Designing a minibinder against an archaeal DUF357 domain-containing protein

Target sequence: MKLTEELNNEIEKHSIMMDKVFKNIRLLMKEKGFTEFYELALSYYKDSIHFRTKNMLVQSFEALIISWAYIDAGLKLDILELTDDSLKKYFTIE

Starting binder sequence: SKLKKLKEFMKAAEEFAKLLEELAKQGKDSDEKIKELLEELKKAFEKNPDNGPAKKAFEIIVKLFEENGPDFFNGGGFLGILAILFVIFFFFKN

This is the structural model for those sequences.
């Protein structure tokens, strides 16, 4: 299997994980800046899907990692909260 | 404030990605510095074992860089990934 096929497979796995994250996450802060931050993280996730459909795998994965990193930062700062404890293992919190 | 810290994180990630992109334009000297960054990220992953999908994706991206060189990453994705991972590992280190 080529490395690009391996990357596509890992992007799919990562994308499935992030889909679960966005379905099981709660914004704890109401100020507009926090809402914009959350929407930006979600936008990067959606961009990754678009890049993947164009076979732009490195750009797709970059967008996924940025989305993941933004969520991780939000969790560290107590701006975001996961509502499914099984997802905590995917982040650098705690 | 949490919002200020969040904006600093996002700015640090963006600025570091731009720095790496400018570094990469300097040709052959950039390869050694990029290798040094990769070694620091490998060490960071070993010290932070609960890094989920980011570690596996990082390993594949590193293999793609080693196999294909920087030309594979025209359009920017590799350096952005390195920048965001570095900031995730080191920005909140206090």
């Amino acid at each position: 299997m080529k490395l690009t096929e391996e990357l596509n497979n890992e992007i799919e796995k990562h994308s499935i994980m992030m889909d679960k994250v966005f379905k099981n996450i709660r914004l704890l802060m109401k100020e507009k800046g926090f809402t914009e931050f959350y929407e930006l993280a979600l936008s990067y996730y959606k961009d990754s899907i678009h890049f993947r459909t164009k076979n732009m795998l490195v750009q797709s994965f970059e967008a996924l990692i940025i989305s993941w990193a933004y969520i991780d930062a939000g969790l560290k700062l107590d701006i975001l909260e996961l509502t499914d404890d099984s997802l905590k293992k995917y982040f650098t919190i705690e | 404030s949490k919002l200020k810290k969040l904006k600093e994180f996002m700015k640090a990630a963006e600025e570091f990605a731009k720095l790496l992109e400018e570094l990469a334009k300097q040709g052959k000297d950039s390869d050694e510095k990029i290798k040094e960054l990769l070694e620091e990220l490998k060490k960071a992953f070993e010290k932070n074992p609960d890094n989920g999908p980011a570690k596996k994706a990082f390993e594949i991206i590193v293999k793609l860089f080693e196999e294909n060189g920087p030309d594979f990453f025209n359009g920017g994705g590799f350096l952005g990934i390195l920048a965001i991972l570095f900031v995730i590992f080191f920005f909140f280190k206090n």

All structures and binding outcomes below were predicted by computer rather than measured.

1. The first design made the changes K5F+L6Q in helix 1 of the starting binder, its parent. Lys5 had rested against target Leu77, and Leu6 against target Phe37, Leu77 and Ile79. According to the prediction, the variant bound far worse, so the parent was kept. No reliable bound arrangement emerged. A polar glutamine probably suited that hydrophobic patch poorly, although the two changes were not tested separately.

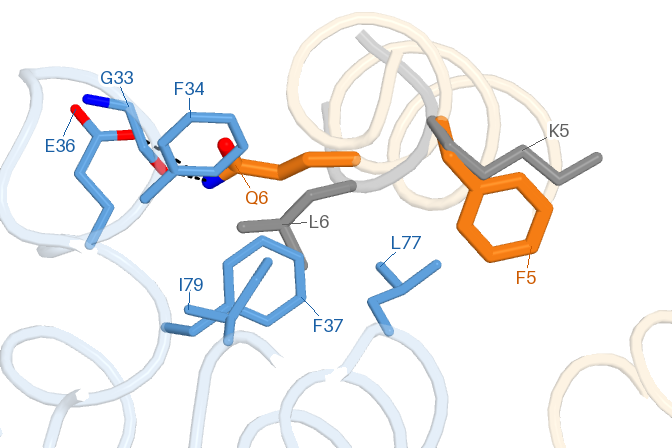
K5F+L6Q near target Phe34, Phe37, Leu77 and Ile79, with old side chains in gray, new ones in orange and target residues in blue. In every panel, a dashed line is a polar contact in that particular model; the text goes by what most predictions agree on, which may be fewer bonds.

2. M10F+E67F replaced Met10 in helix 1, which lay against target Phe37 and Tyr70, and Glu67 in helix 3, which only grazed target Leu3. Here the pair sharply lowered predicted binding and was dropped. The binder could not be placed with confidence. A rigid ring may have fitted less easily than flexible methionine, but E67F could also have contributed.

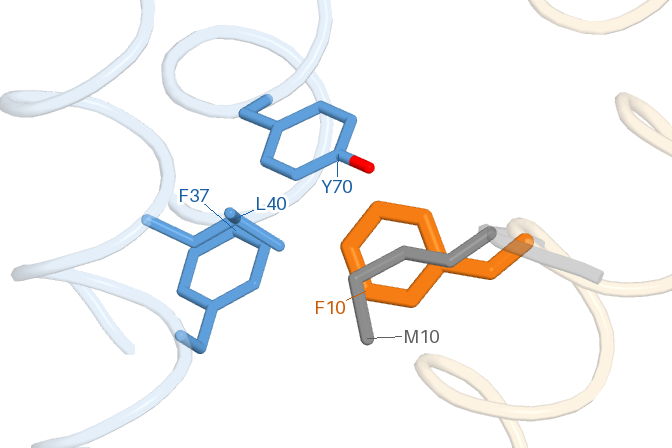
M10F beside target Phe37, Leu40 and Tyr70.

3. P53N+I84L altered helices 3 and 4. Pro53 had touched target His14, Met17 and Tyr90, while Ile84 had touched target Ile65 and Ala69. The short version: likely much worse binding, and the parent stayed. Asn53 lost Met17, and Leu84 traded Ile65 for target Ile66 and Tyr70. Binder Lys2 and Ile81 also parted from target Ile79 and Phe61, respectively, suggesting that one or both changes disturbed the wider fit.

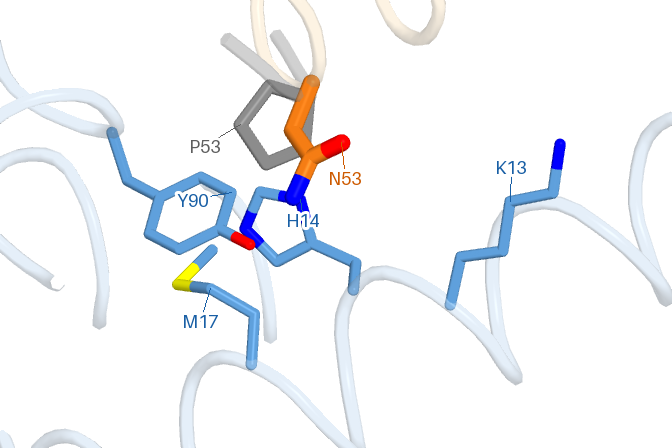
P53N with target Lys13, His14, Met17 and Tyr90.

4. In F9E+L64F, the outgoing Phe9 of helix 1 had covered target Ala69, Tyr70 and Ala73, and Leu64 of helix 3 had met target Leu3. The variant was predicted to bind far worse than the parent and was discarded. It gave no dependable complex. Burying glutamate against a largely nonpolar surface would be costly, though the larger ring at position 64 remained another possible cause.

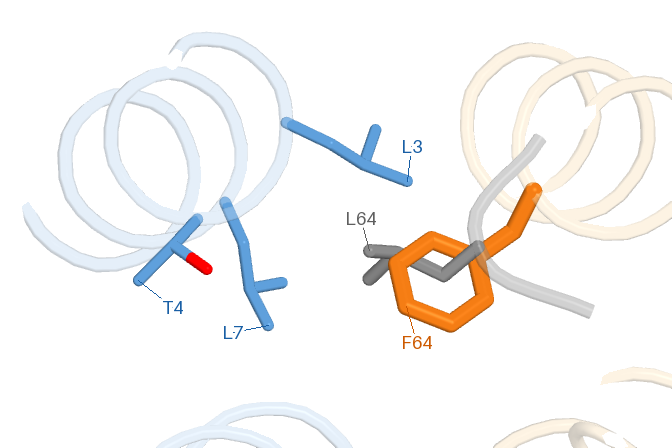
L64F near target Leu3, Thr4 and Leu7.

5. L3W+E67R changed the binder's own Leu3, which sat in helix 1 against target Gly33 and Phe34, along with Glu67, at the fringe of target Leu3. These changes greatly lowered modelled binding and were not kept. Trp3 retained both partners and Arg67 settled against target Leu3, but binder Lys2 lost target Met29. Such modest differences did not explain so large a drop.

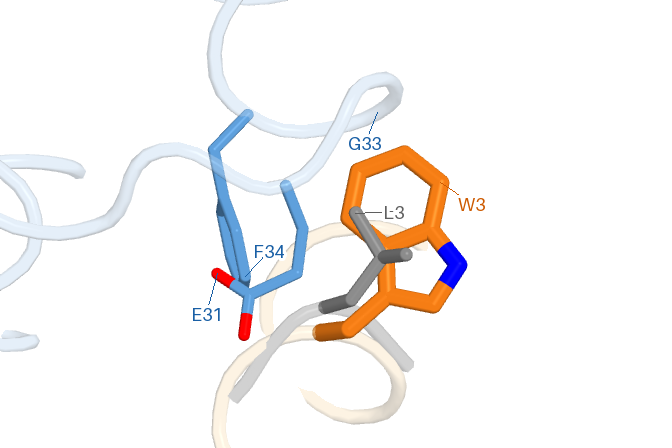
L3W beside target Glu31, Gly33 and Phe34.

6. F9I+F92K replaced two aromatic residues: Phe9, over target Ala69, Tyr70 and Ala73, and the loop residue Phe92, against target Ala73, Lys76 and Leu77. In short, binding was likely far worse, and the parent stood. No trustworthy placement was found. Either ring may have supplied important packing, and the new lysine might also have been repelled by target Lys76.

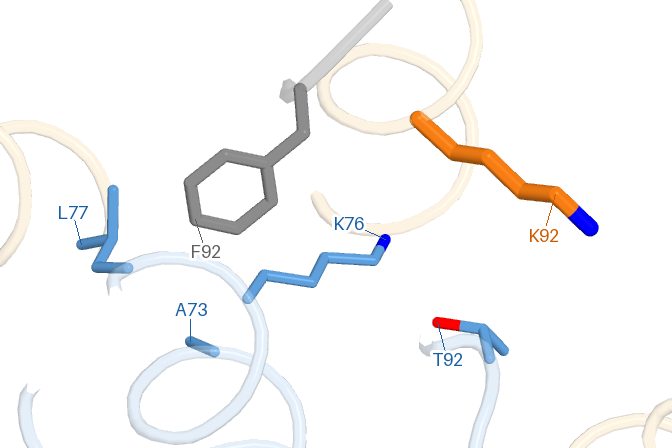
F92K with target Ala73, Lys76, Leu77 and Thr92.

7. I60H was a single change in helix 3, where Ile60 had leaned on target Leu7 and Glu10. The prediction put its binding far below the parent's, and it was set aside. His60 kept only Glu10, and the binder shifted, separating its Lys56 from target Glu10 and its Ile88 from target Asp72. A branched hydrocarbon side chain apparently seated this helix better than a polar ring.

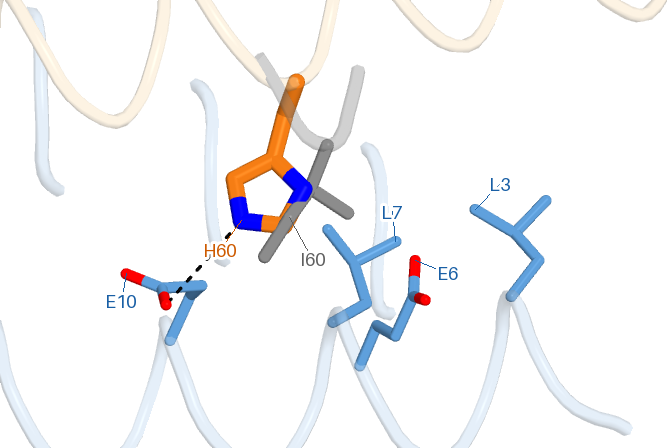
I60H near target Leu3, Glu6, Leu7 and Glu10.

8. I61V+I88T shortened two side chains. Ile61 in helix 3 had contacted target Leu7, and Ile88 in helix 4 had contacted target Trp68, Ala69 and Asp72. Here the pair raised predicted binding, and this design became the parent. Val61 made no consistent target contact, while Thr88 stayed against Trp68 and hydrogen-bonded through its backbone to target Lys76. A small polar residue may have suited this partly charged site, but neither change could be credited alone.

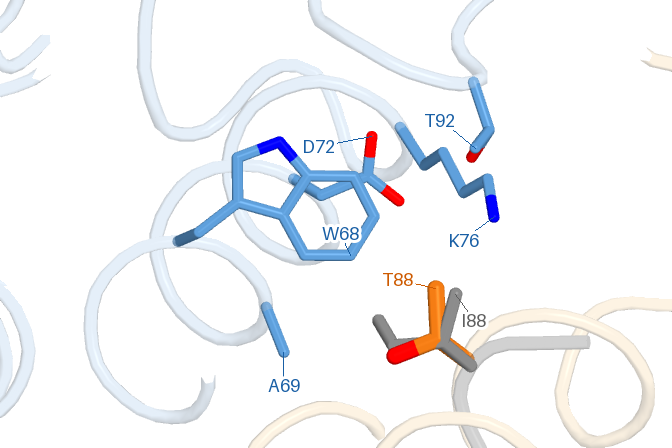
I88T among target Trp68, Ala69, Asp72 and Lys76.

9. L3S returned to binder Leu3 and its contact with target Gly33 and Phe34. The short version for L3S: likely far worse binding, so leucine remained. The complex could no longer be modelled reliably. Serine was probably too small and polar to cover this patch. Tryptophan had also fared poorly, albeit in a pair, so a medium-sized hydrophobic residue seemed the closest fit.

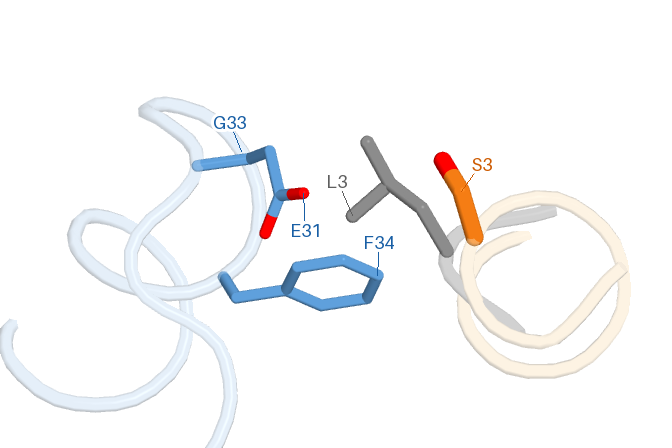
L3S beside target Glu31, Gly33 and Phe34.

10. A57L enlarged a helix 3 residue that nestled against target Phe61 and Ile65. According to the prediction, this variant bound worse than the parent, which was retained. Leu57 held both contacts and also reached target His14. The extra bulk may have crowded a spot where the helices approached closely.

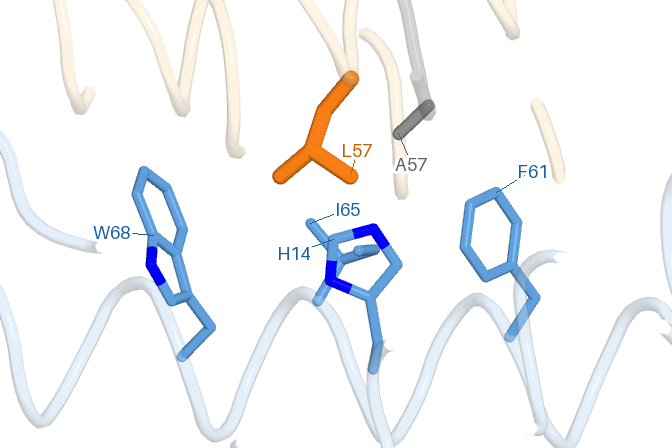
A57L with target His14, Phe61, Ile65 and Trp68.

11. L6F put a ring in helix 1 where Leu6 had met target Phe37, Leu77 and Ile79. The change lowered computed binding and was dropped. Phe6 kept those neighbors and added target Tyr70 and Ala73, so a wider reach did not mean a better fit. Considered alongside the earlier glutamine design, this suggested that leucine's shape mattered as well as its hydrophobicity.

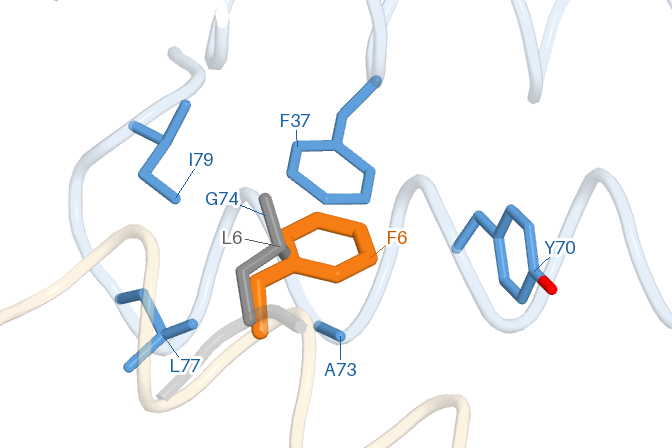
L6F among target Phe37, Tyr70, Ala73, Leu77 and Ile79.

12. I81R introduced a positive charge in helix 4, where Ile81 had lain against target Phe61 and Glu62. In brief, much weaker binding was expected, and the parent was unchanged. The binder's position became uncertain. Although Glu62 offered an opposite charge, the long arginine probably could not replace isoleucine's compact packing.

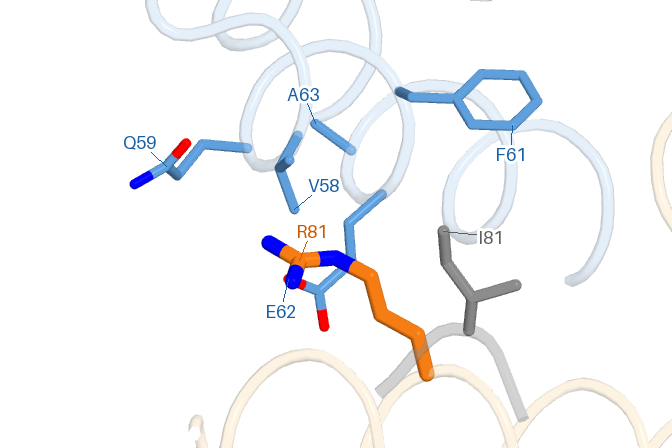
I81R laid onto the parent's bound position, near target Val58, Phe61 and Glu62.

13. I81E placed a negative charge at the same site, against target Phe61 and Glu62. This variant was predicted to bind worse than the parent, so isoleucine stayed. Glu81 touched both residues and target Ile65, while binder Phe9 lost target Ala69. Repulsion from Glu62 was possible, but since both charges fared poorly, the loss of hydrophobic character was the simpler explanation.

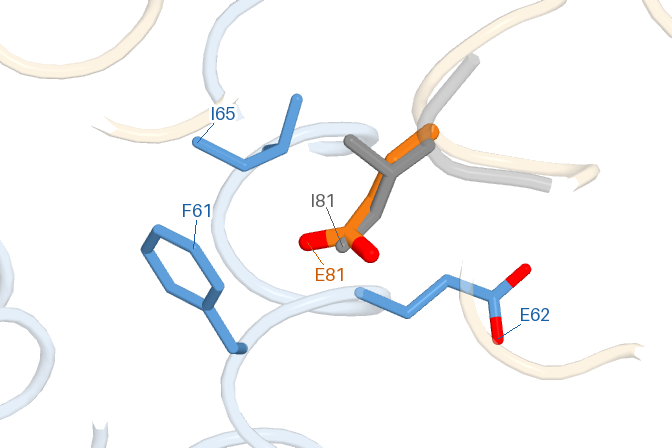
I81E with target Phe61, Glu62 and Ile65.

14. M10L+T88F exchanged Met10, against target Phe37 and Tyr70, and Thr88, which touched target Trp68 and hydrogen-bonded to target Lys76. Here predicted binding fell steeply, and neither change was kept. Leu10 preserved its partners, whereas Phe88 lay against target Asp72 and Lys76, without the hydrogen bond or Trp68. Contacts elsewhere were both gained and lost, with binder Phe89 leaving target Thr92. Bulk at position 88 plausibly rearranged the interface, though M10L could not be cleared.

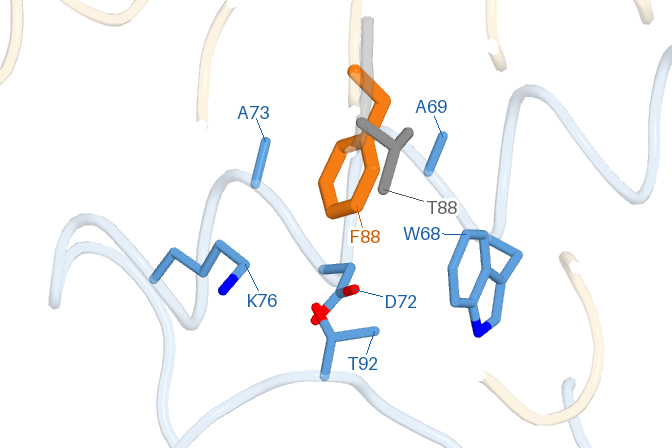
T88F near target Trp68, Asp72, Lys76 and Thr92.

15. I60R revisited Ile60, which in this parent rested on target Glu10 and Phe61. The short version: likely worse binding, and the parent remained. Arg60 found no stable partner, and binder Pro53, Lys56 and Ala57 lost target His14, Glu10 and Phe61, respectively. Binder Glu67 also came near the like-charged target Glu6. As with histidine, a polar replacement seemed to unseat helix 3.

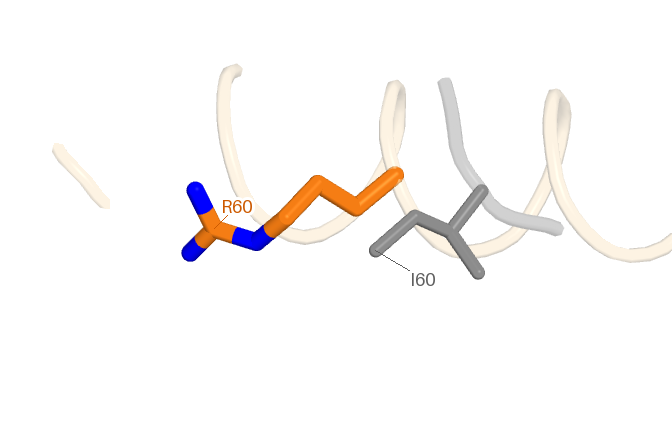
I60R with the old binder laid onto the new bound position, and no target residue near enough to draw.

16. N51E changed a loop residue just before helix 3 that had only brushed target Trp68, Lys89, Tyr90 and Thr92. According to the prediction, the variant bound better, and it became the parent. Glu51 packed against Lys89 and Tyr90, forming both a salt bridge and a backbone-to-backbone hydrogen bond with Lys89. Binder Pro53 gained target Ile65 and binder Lys56 formed a salt bridge with target Glu6, although binder Phe9 lost target Ala69. The complementary charge probably anchored a loosely engaged loop.

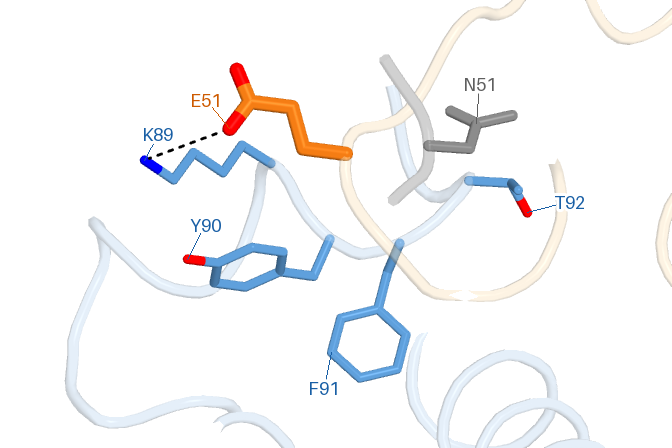
N51E beside target Lys89, Tyr90, Phe91 and Thr92.

17. D50T+F78W replaced the loop residue Asp50, which skimmed target Lys89 through Thr92, and Phe78 in helix 4, which touched target Val58. Here the pair raised predicted binding and was carried forward. Thr50 hydrogen-bonded to the backbone of target Lys89, Tyr90 and Phe91, while Trp78 spread across target Leu7, Val58 and Phe61. Threonine's hydroxyl can donate a hydrogen bond, unlike charged aspartate, and tryptophan offers a broader ring, so either change or both may have helped.

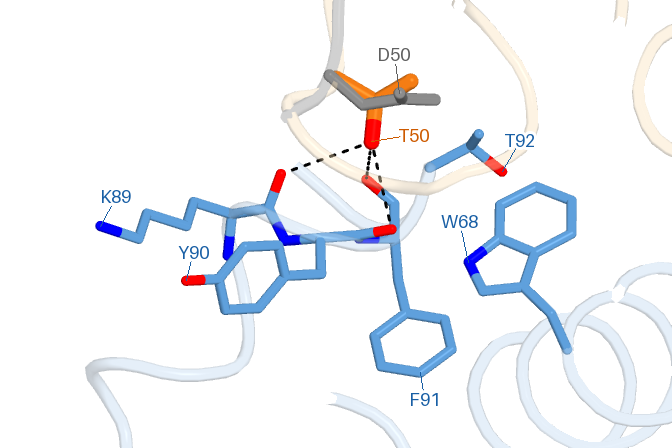
D50T with target Trp68, Lys89, Tyr90, Phe91 and Thr92.

The best design overall carried D50T+N51E+I61V+F78W+I88T. It was predicted to bind far better than the starting binder, with a confidently modelled interface.

Final binder sequence: SKLKKLKEFMKAAEEFAKLLEELAKQGKDSDEKIKELLEELKKAFEKNPTEGPAKKAFEIVVKLFEENGPDFFNGGGWLGILAILFVTFFFFKN

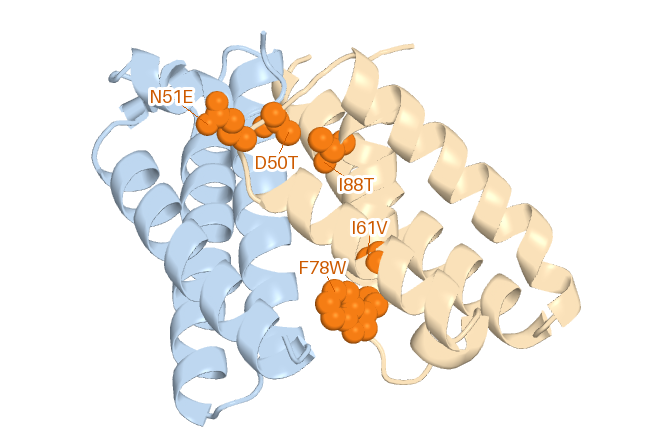
The whole final complex, with the target in pale blue, the binder in pale orange and side chains that differ from the start as orange spheres.

For this target, the predictions favored keeping a closely fitted hydrophobic face. In binder helix 1, that meant leucines at positions 3 and 6, against the patch formed by target Phe34, Phe37, Leu77 and Ile79. Around target Phe61, it meant a small alanine at binder position 57 and isoleucines at 60 and 81. Retaining binder Phe9, Met10, Pro53, Leu64, Ile84 and Phe92 also looked prudent, although they were changed only in pairs.

Beside that face, the predictions favored polar contacts, most clearly from an acidic residue at binder position 51 facing target Lys89. Paired changes also supported threonine at 50 against the target's backbone, threonine at 88 beside target Trp68 and Lys76, a broad aromatic at 78 and valine at 61. The predictions disfavored polar or charged replacements at binder positions 3, 60 and 81, and extra bulk at 6, 57 and possibly 88, even where a larger side chain reached more of the target.